The target is ribosome maturation factor RimM from Mycoplasma.

Target sequence: MNANLIKIGVIVNTFSIKGQVKVILNSDIVIDDLNKINTFFIETNDNFQVLRIQEINLNKNYLIVKFLNLNNINDVIKFKNKEIYCLKNQNITQLVSLINFKFTSFKTNGIIIDYMNNSYQQLIKVKSEDLKEFWVPLVDVFIKEIDYENQIIIAKNVEGLK

Starting minibinder: SEEEAEALIAKHPGNPASQFLASGFQPGLTEEEFQGMLELYRKIAKRRLKRLEESGATDEETAKEIAILRALLELAKAEPDREFISRLVALAQ

This is the structural model for those sequences.
Amino acid sequence: MNANLIKIGVIVNTFSIKGQVKVILNSDIVIDDLNKINTFFIETNDNFQVLRIQEINLNKNYLIVKFLNLNNINDVIKFKNKEIYCLKNQNITQLVSLINFKFTSFKTNGIIIDYMNNSYQQLIKVKSEDLKEFWVPLVDVFIKEIDYENQIIIAKNVEGLK
Amino acid sequence: SEEEAEALIAKHPGNPASQFLASGFQPGLTEEEFQGMLELYRKIAKRRLKRLEESGATDEETAKEIAILRALLELAKAEPDREFISRLVALAQ
């Protein structure tokens, strides 16, 4: 059976006396729709639990999260330095998982060989069948569809990027 | 087996391994959440079992914990149905 969870980051500290926490995201994680993330899975000292998200906000590479029914700092201090996971779905993209996907477009076919995530954009690196390597931003202008089942990225408008 | 896991938990509901199962599989999980918890359980149970085996402890209670963890890990790898897990949790209560 394939994995159902994506490791997305770490709770690095509490954030407020009202029970908010600060999460640093792993560099390969892209949040596609923040408001559709409802649940974290957390691994603590040889144990695990599910946490329901009441409120979630993104600041650059970190999240501020309030969990349902955890209303003060004492409820969440135990989660400091613990890794968190989300369900594998369309709300989060794990860039490293795209390595070795097939890349197809009007005239250019290839394979994804690398990724980059910076403060402005997320990119994948394509090695085309003619052995050229080029970067493609992960935005709708260039990406028509990512088919996770068949491991194919269907692209458009990429000839100028080659 | 399912039968072996059920018998072990019924006989030793207070054992740390039985309580470990019950702590993660609380009521109200969606199907997707259950599958995620099962995946996490496999990871953590395997790590916990390895640590116990490497500890060198030979007392009867540790041997029981190891036996229960082995049975539960094999069950978790076989992708047990949700109702069966709920029954095991109830036995550990």

All structures and binding outcomes here are computed rather than measured, so experiments might disagree.

Problem: In which direction does p.Thr58Asp shift predicted affinity?

Solution: In neither, and the parent sequence stays. This binder loop position makes no steady target contact as threonine or aspartate, so the added charge presumably finds no partner.

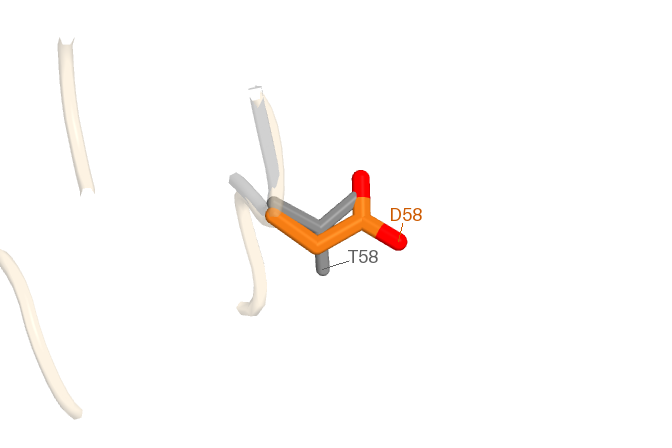
The p.Thr58Asp site has no target residue near enough to draw; close-ups show old side chains gray, new ones orange and target residues blue. Only one of the repeated predictions is pictured each time, with dashes for its possible hydrogen bonds; the text counts only contacts that most of the models share.

Problem: Do p.Gly24Asp and p.Glu32Gln together improve binding, or are they a liability?

Solution: They are predicted to be neutral and are not kept. Binder position 24, in helix 2, still only grazes the target. In helix 3, Gln32 rests against target Leu87 as glutamate did and adds a hydrogen bond to the backbone of target Lys88, with no evident net benefit.

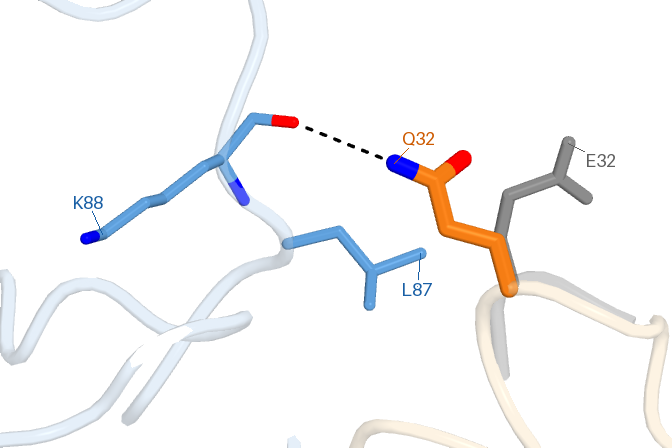
The p.Glu32Gln change with target Leu87 and Lys88.

Problem: Does the variant with p.Leu40Gln and p.Glu79Asp bind more tightly than the parent sequence?

Solution: No, it is predicted to bind far less tightly and is dropped. No reliable bound arrangement emerges. Binder Glu79 has no steady contact to lose, whereas Leu40 in helix 3 lies against target Phe48 and Tyr85. A polar amide among those rings is the likelier culprit, though neither change is tried alone.

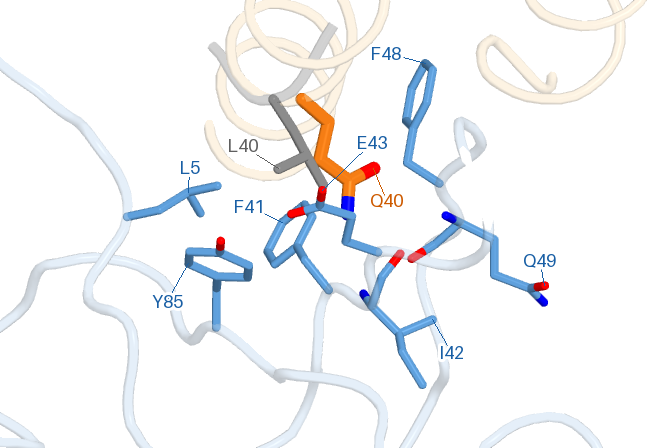
The p.Leu40Gln change, overlaid on the parent's pose, near target Phe48 and Tyr85.

Problem: What is the likely effect of p.Glu39Asn?

Solution: A predicted loss in binding, so the parent sequence stands. From helix 3, binder Glu39 lies along target Ala3, Asn4 and Leu5, hydrogen bonding to the backbone of the last two. Asparagine merely brushes Ala3, and binder Leu40 loses target Tyr85. The shorter side chain may lack the necessary reach.

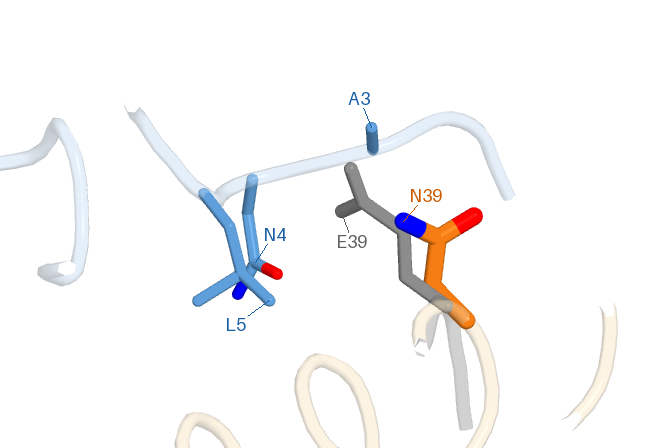
The p.Glu39Asn change with target Ala3, Asn4 and Leu5.

Problem: Imagine a variant differing only by p.Met37Asn. How does its affinity compare?

Solution: Predicted affinity is far lower, and the variant is discarded. Binder Met37, in helix 3, nestles against target Phe41, Phe48 and Gln49; with asparagine, the model finds no convincing complex. This largely hydrophobic patch probably cannot repay the cost of stripping water from an amide.

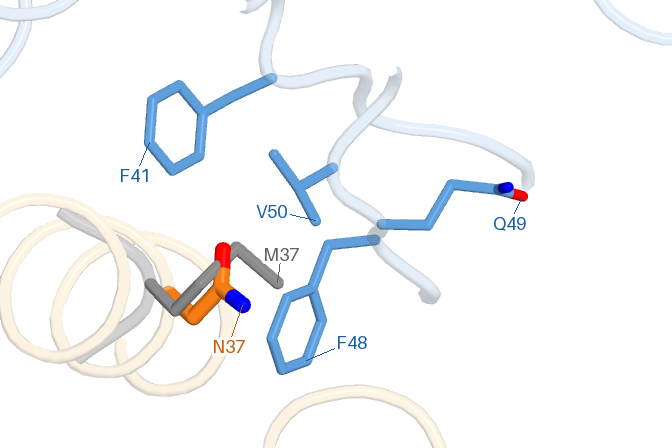
The p.Met37Asn change, overlaid on the parent's pose, near target Phe41 and Phe48.

Problem: Does a variant with p.Tyr41Phe and p.Ile44Ala lose or gain affinity?

Solution: It gains predicted affinity and becomes the parent sequence. In binder helix 3, Phe41 sheds a hydroxyl but keeps its ring against target Phe48. Ile44 had leaned on target Glu43, Asp46 and Phe48, while alanine just skims Asn47 and Phe48. These contacts do not explain the gain, and neither change can claim it alone.

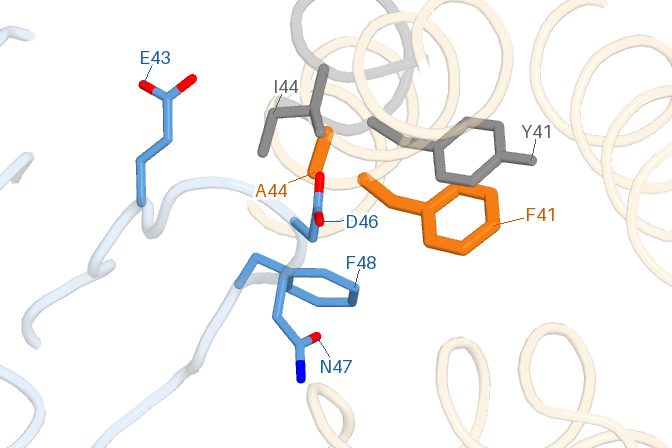
The p.Tyr41Phe and p.Ile44Ala changes near target Asp46, Asn47 and Phe48.

Problem: Which way do p.Glu2Thr and p.Met37Ala move affinity?

Solution: Upward, by prediction, and both are carried forward. Binder position 2, in helix 1, has no steady contact either way. Ala37 keeps methionine's contact with target Phe48 but gives up Val50, while binder Phe20 trades Phe48 for a backbone hydrogen bond to target Asn47. Given the asparagine result, nonpolar character may matter more than size at 37, though the two changes are not separated.

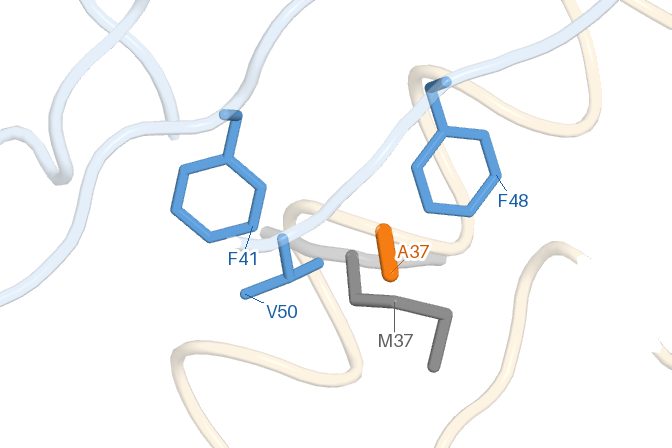
The p.Met37Ala change with target Phe41, Phe48 and Val50.

Problem: Are p.Arg47Glu and p.Arg48Pro a help or a liability?

Solution: A predicted liability, so neither is kept. Binder Arg47, in helix 3, forms a salt bridge with target Glu43 and hydrogen bonds to the backbone of Thr44 and Asn45. Glutamate loses all of these, plausibly because it brings negative charge to an acidic loop. Binder Pro48 touches target Asp46 more than arginine did, but proline may also distort the helix.

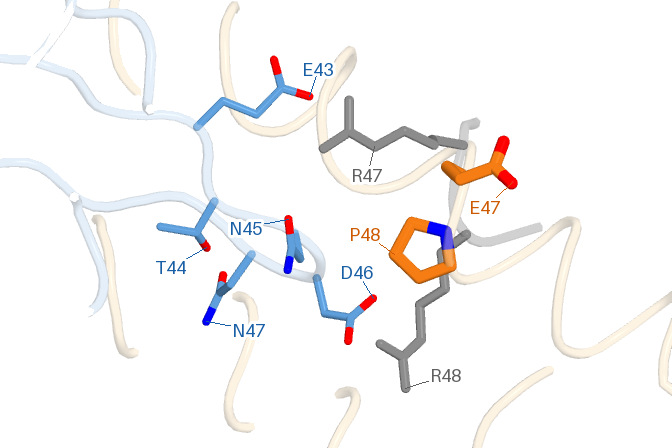
The p.Arg47Glu and p.Arg48Pro changes beside target Glu43 through Asn47.

Problem: With p.Leu40Tyr and p.Phe41Met, does the binder hold more tightly than the parent sequence?

Solution: No, far less tightly in the model, and the variant is set aside. Binder Tyr40 retains leucine's contacts with target Leu5, Phe41, Phe48 and Tyr85, adding Ile42 and a hydrogen bond to the Glu43 backbone. Binder Met41 still meets target Phe48. Yet binder Glu32 loses target Leu87, and binder Glu33 loses its contact with target Phe41. The bulky tyrosine may shift the helix, or the missing ring at 41 may matter.

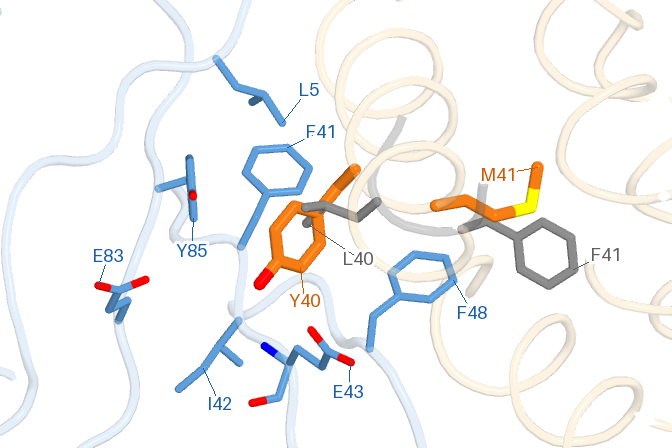
The p.Leu40Tyr and p.Phe41Met changes near target Phe41, Glu43, Phe48 and Tyr85.

Problem: What do p.Gly24Asp and p.Arg47Asn probably do?

Solution: They weaken predicted binding and are dropped. Binder Asp24 now rests on target Phe48. Binder Asn47 bonds to the backbone of target Asn45 and touches Asp46, but arginine's salt bridge to Glu43 is gone, as are the hydrogen bonds from binder Phe20 and Ser23 to target Asn47. Since Asp24 was tolerated in an earlier pairing, suspicion falls on losing the arginine.

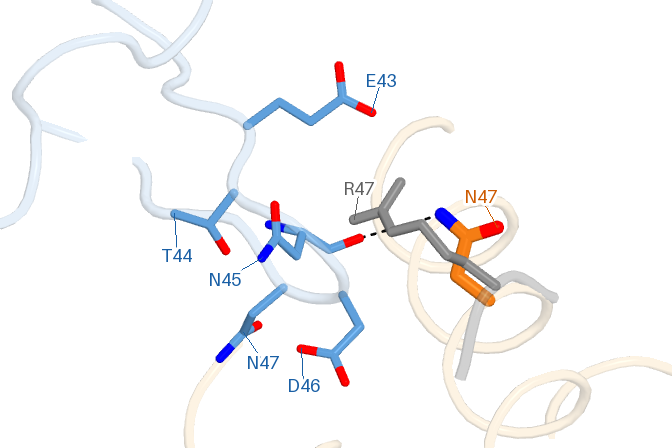
The p.Arg47Asn change beside target Glu43, Asn45 and Asp46.

Problem: Suppose only p.Gly24Ser and p.Glu39Gln distinguish a variant from the parent sequence. How do they compare?

Solution: Predicted affinity is comparable, and the parent sequence remains. Binder Ser24 settles against target Phe48. Binder Gln39 touches only target Ala3, surrendering glutamate's hydrogen bonds to Ala3 and Asn4, while binder Arg48 gains one to the backbone of target Asp46. Glutamine matches glutamate's length, so reach may count more than charge at 39, unless the serine masks a loss.

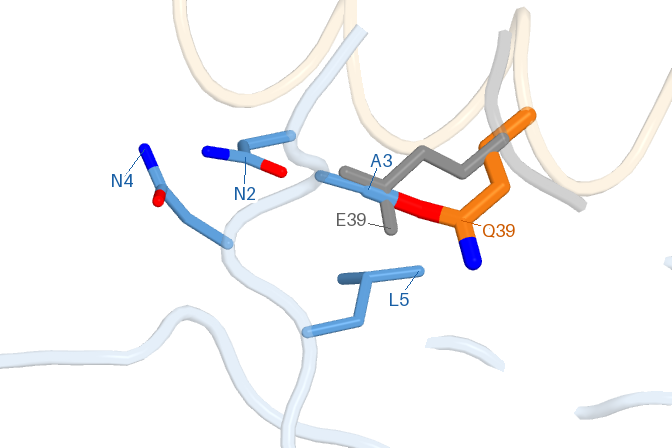
The p.Glu39Gln change with target Asn2 through Leu5.

Problem: Is affinity gained or lost with p.Ser23Pro and p.Gln26Asp?

Solution: The prediction is a loss, and both are left behind. Proline in binder helix 2 removes Ser23's hydrogen bond to target Asn47. In the following loop, Asp26 exchanges glutamine's contact with target Val50 for a salt bridge to Arg52, but binder Gly28 loses its backbone bond to that arginine. The new ion pair apparently cannot offset the disruption.

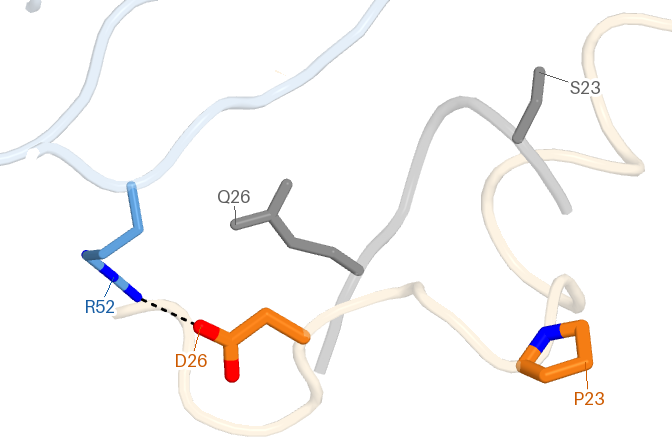
The p.Ser23Pro and p.Gln26Asp changes with target Arg52, the parent overlaid on the variant's pose.

Problem: In which direction do p.Gly36Arg and p.Phe41Asn push affinity?

Solution: Steeply downward in the prediction, so the parent sequence stays. In helix 3, binder Arg36 presses against target Leu5 and Phe41, which glycine only grazed. Binder Asn41 still touches target Phe48 and bonds to its backbone, but binder Ala37 loses that residue. Crowding a charge against hydrophobic groups and removing an aromatic ring could each be costly.

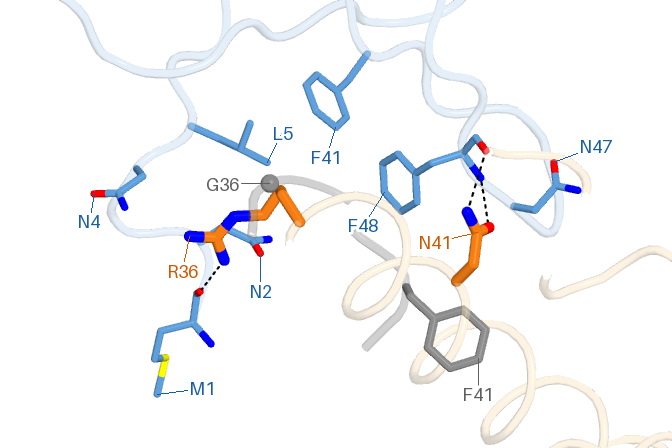
The p.Gly36Arg and p.Phe41Asn changes near target Leu5, Phe41 and Phe48.

Problem: Do p.Leu29Ala and p.Leu40His improve binding or harm it?

Solution: They are predicted to harm it badly and are discarded, with no dependable docking found. Shortening binder Leu29, in the loop before helix 3, probably sacrifices its contact with target Val50. Histidine at 40 brings a polar ring to leucine's hydrophobic site, echoing the glutamine and tyrosine variants, although either change could be responsible.

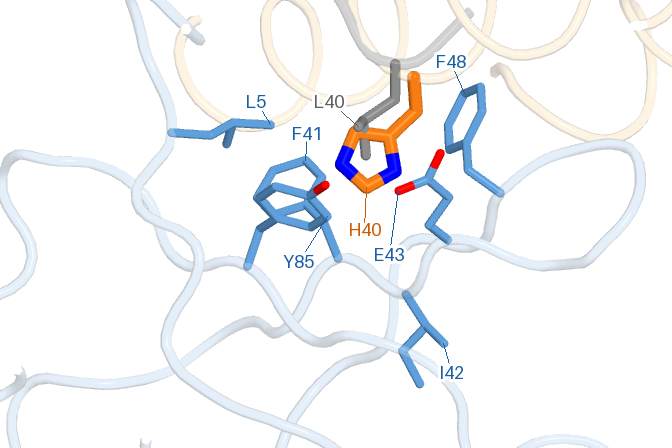
The p.Leu40His change, overlaid on the parent's pose, near target Leu5, Phe41, Phe48 and Tyr85.

Problem: Does the p.Ala44Ile variant bind more tightly than the parent sequence?

Solution: Yes, it is predicted to, and it becomes the parent sequence. Binder Ala44 contacts only target Asn47, whereas the restored isoleucine spans Asp46, Asn47 and Phe48. Binder Phe20 regains target Phe48 in place of its bond to Asn47, and binder Arg48 bonds to the backbone of target Asp46. Fuller packing plausibly explains the gain, suggesting that alanine was not what helped earlier.

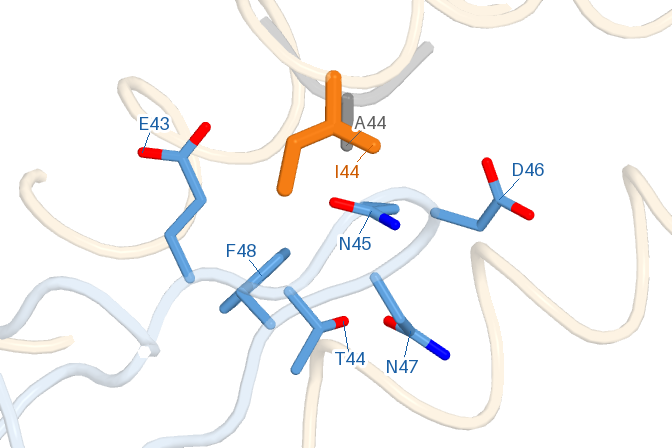
The p.Ala44Ile change with target Asp46, Asn47 and Phe48.

Problem: What is the likely effect of p.Gly24Ser with p.Phe41Tyr?

Solution: No real difference in predicted binding, so the parent sequence is retained. Binder Ser24 sits more closely against target Phe48 than glycine does, and binder Tyr41 meets it as phenylalanine does. Either ring seems acceptable, which leaves the earlier gain from p.Tyr41Phe with p.Ile44Ala unexplained.

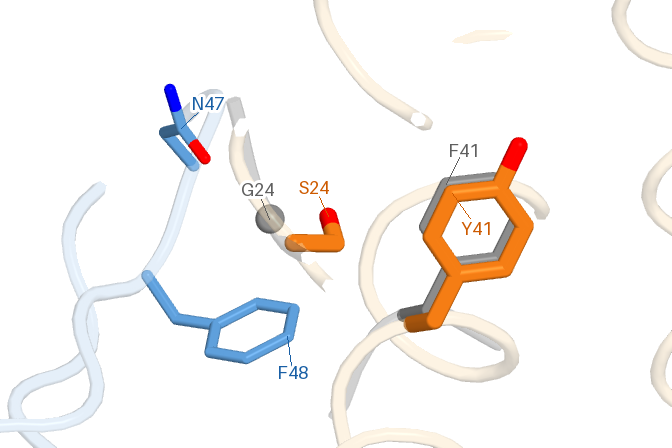
The p.Gly24Ser and p.Phe41Tyr changes with target Asn47 and Phe48.

The best design carries p.Glu2Thr, p.Met37Ala and p.Tyr41Phe, and is predicted to bind far better than the starting binder.

Final sequence: STEEAEALIAKHPGNPASQFLASGFQPGLTEEEFQGALELFRKIAKRRLKRLEESGATDEETAKEIAILRALLELAKAEPDREFISRLVALAQ

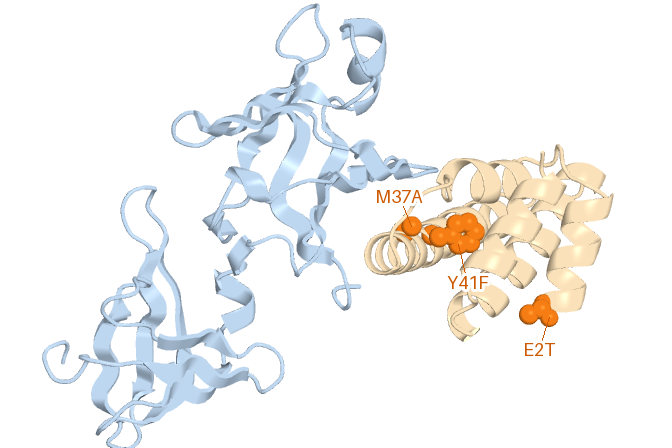
The final complex, with the target pale blue, the binder pale orange and side chains differing from the start as orange spheres.

The predictions favor a nonpolar cluster around target Phe48, formed by binder Phe20, a small alanine at 37, leucine at 40, an aromatic ring at 41 and isoleucine at 44. Binder Leu40 also reaches target Leu5, Phe41 and Tyr85, and every variant replacing it fares far worse, though always alongside another change.

Around this cluster, they favor arginine at binder 47 facing target Glu43, and a long polar side chain at 39 for the target's N-terminus. The modelled complex also pairs binder Lys43 with target Glu43, binder Arg51 with target Asp46 and binder Glu33 with target Arg52, though these are never varied. Binder positions 24, 32 and 58 appear tolerant.

The predictions discourage polar substitutes at binder 37 and 40, asparagine at 39 and, less certainly, losing the ring at 41, a bulky charge at 36 and prolines in the contacting helices. Extra hydrogen bonds or salt bridges do not reliably help when the surrounding fit suffers.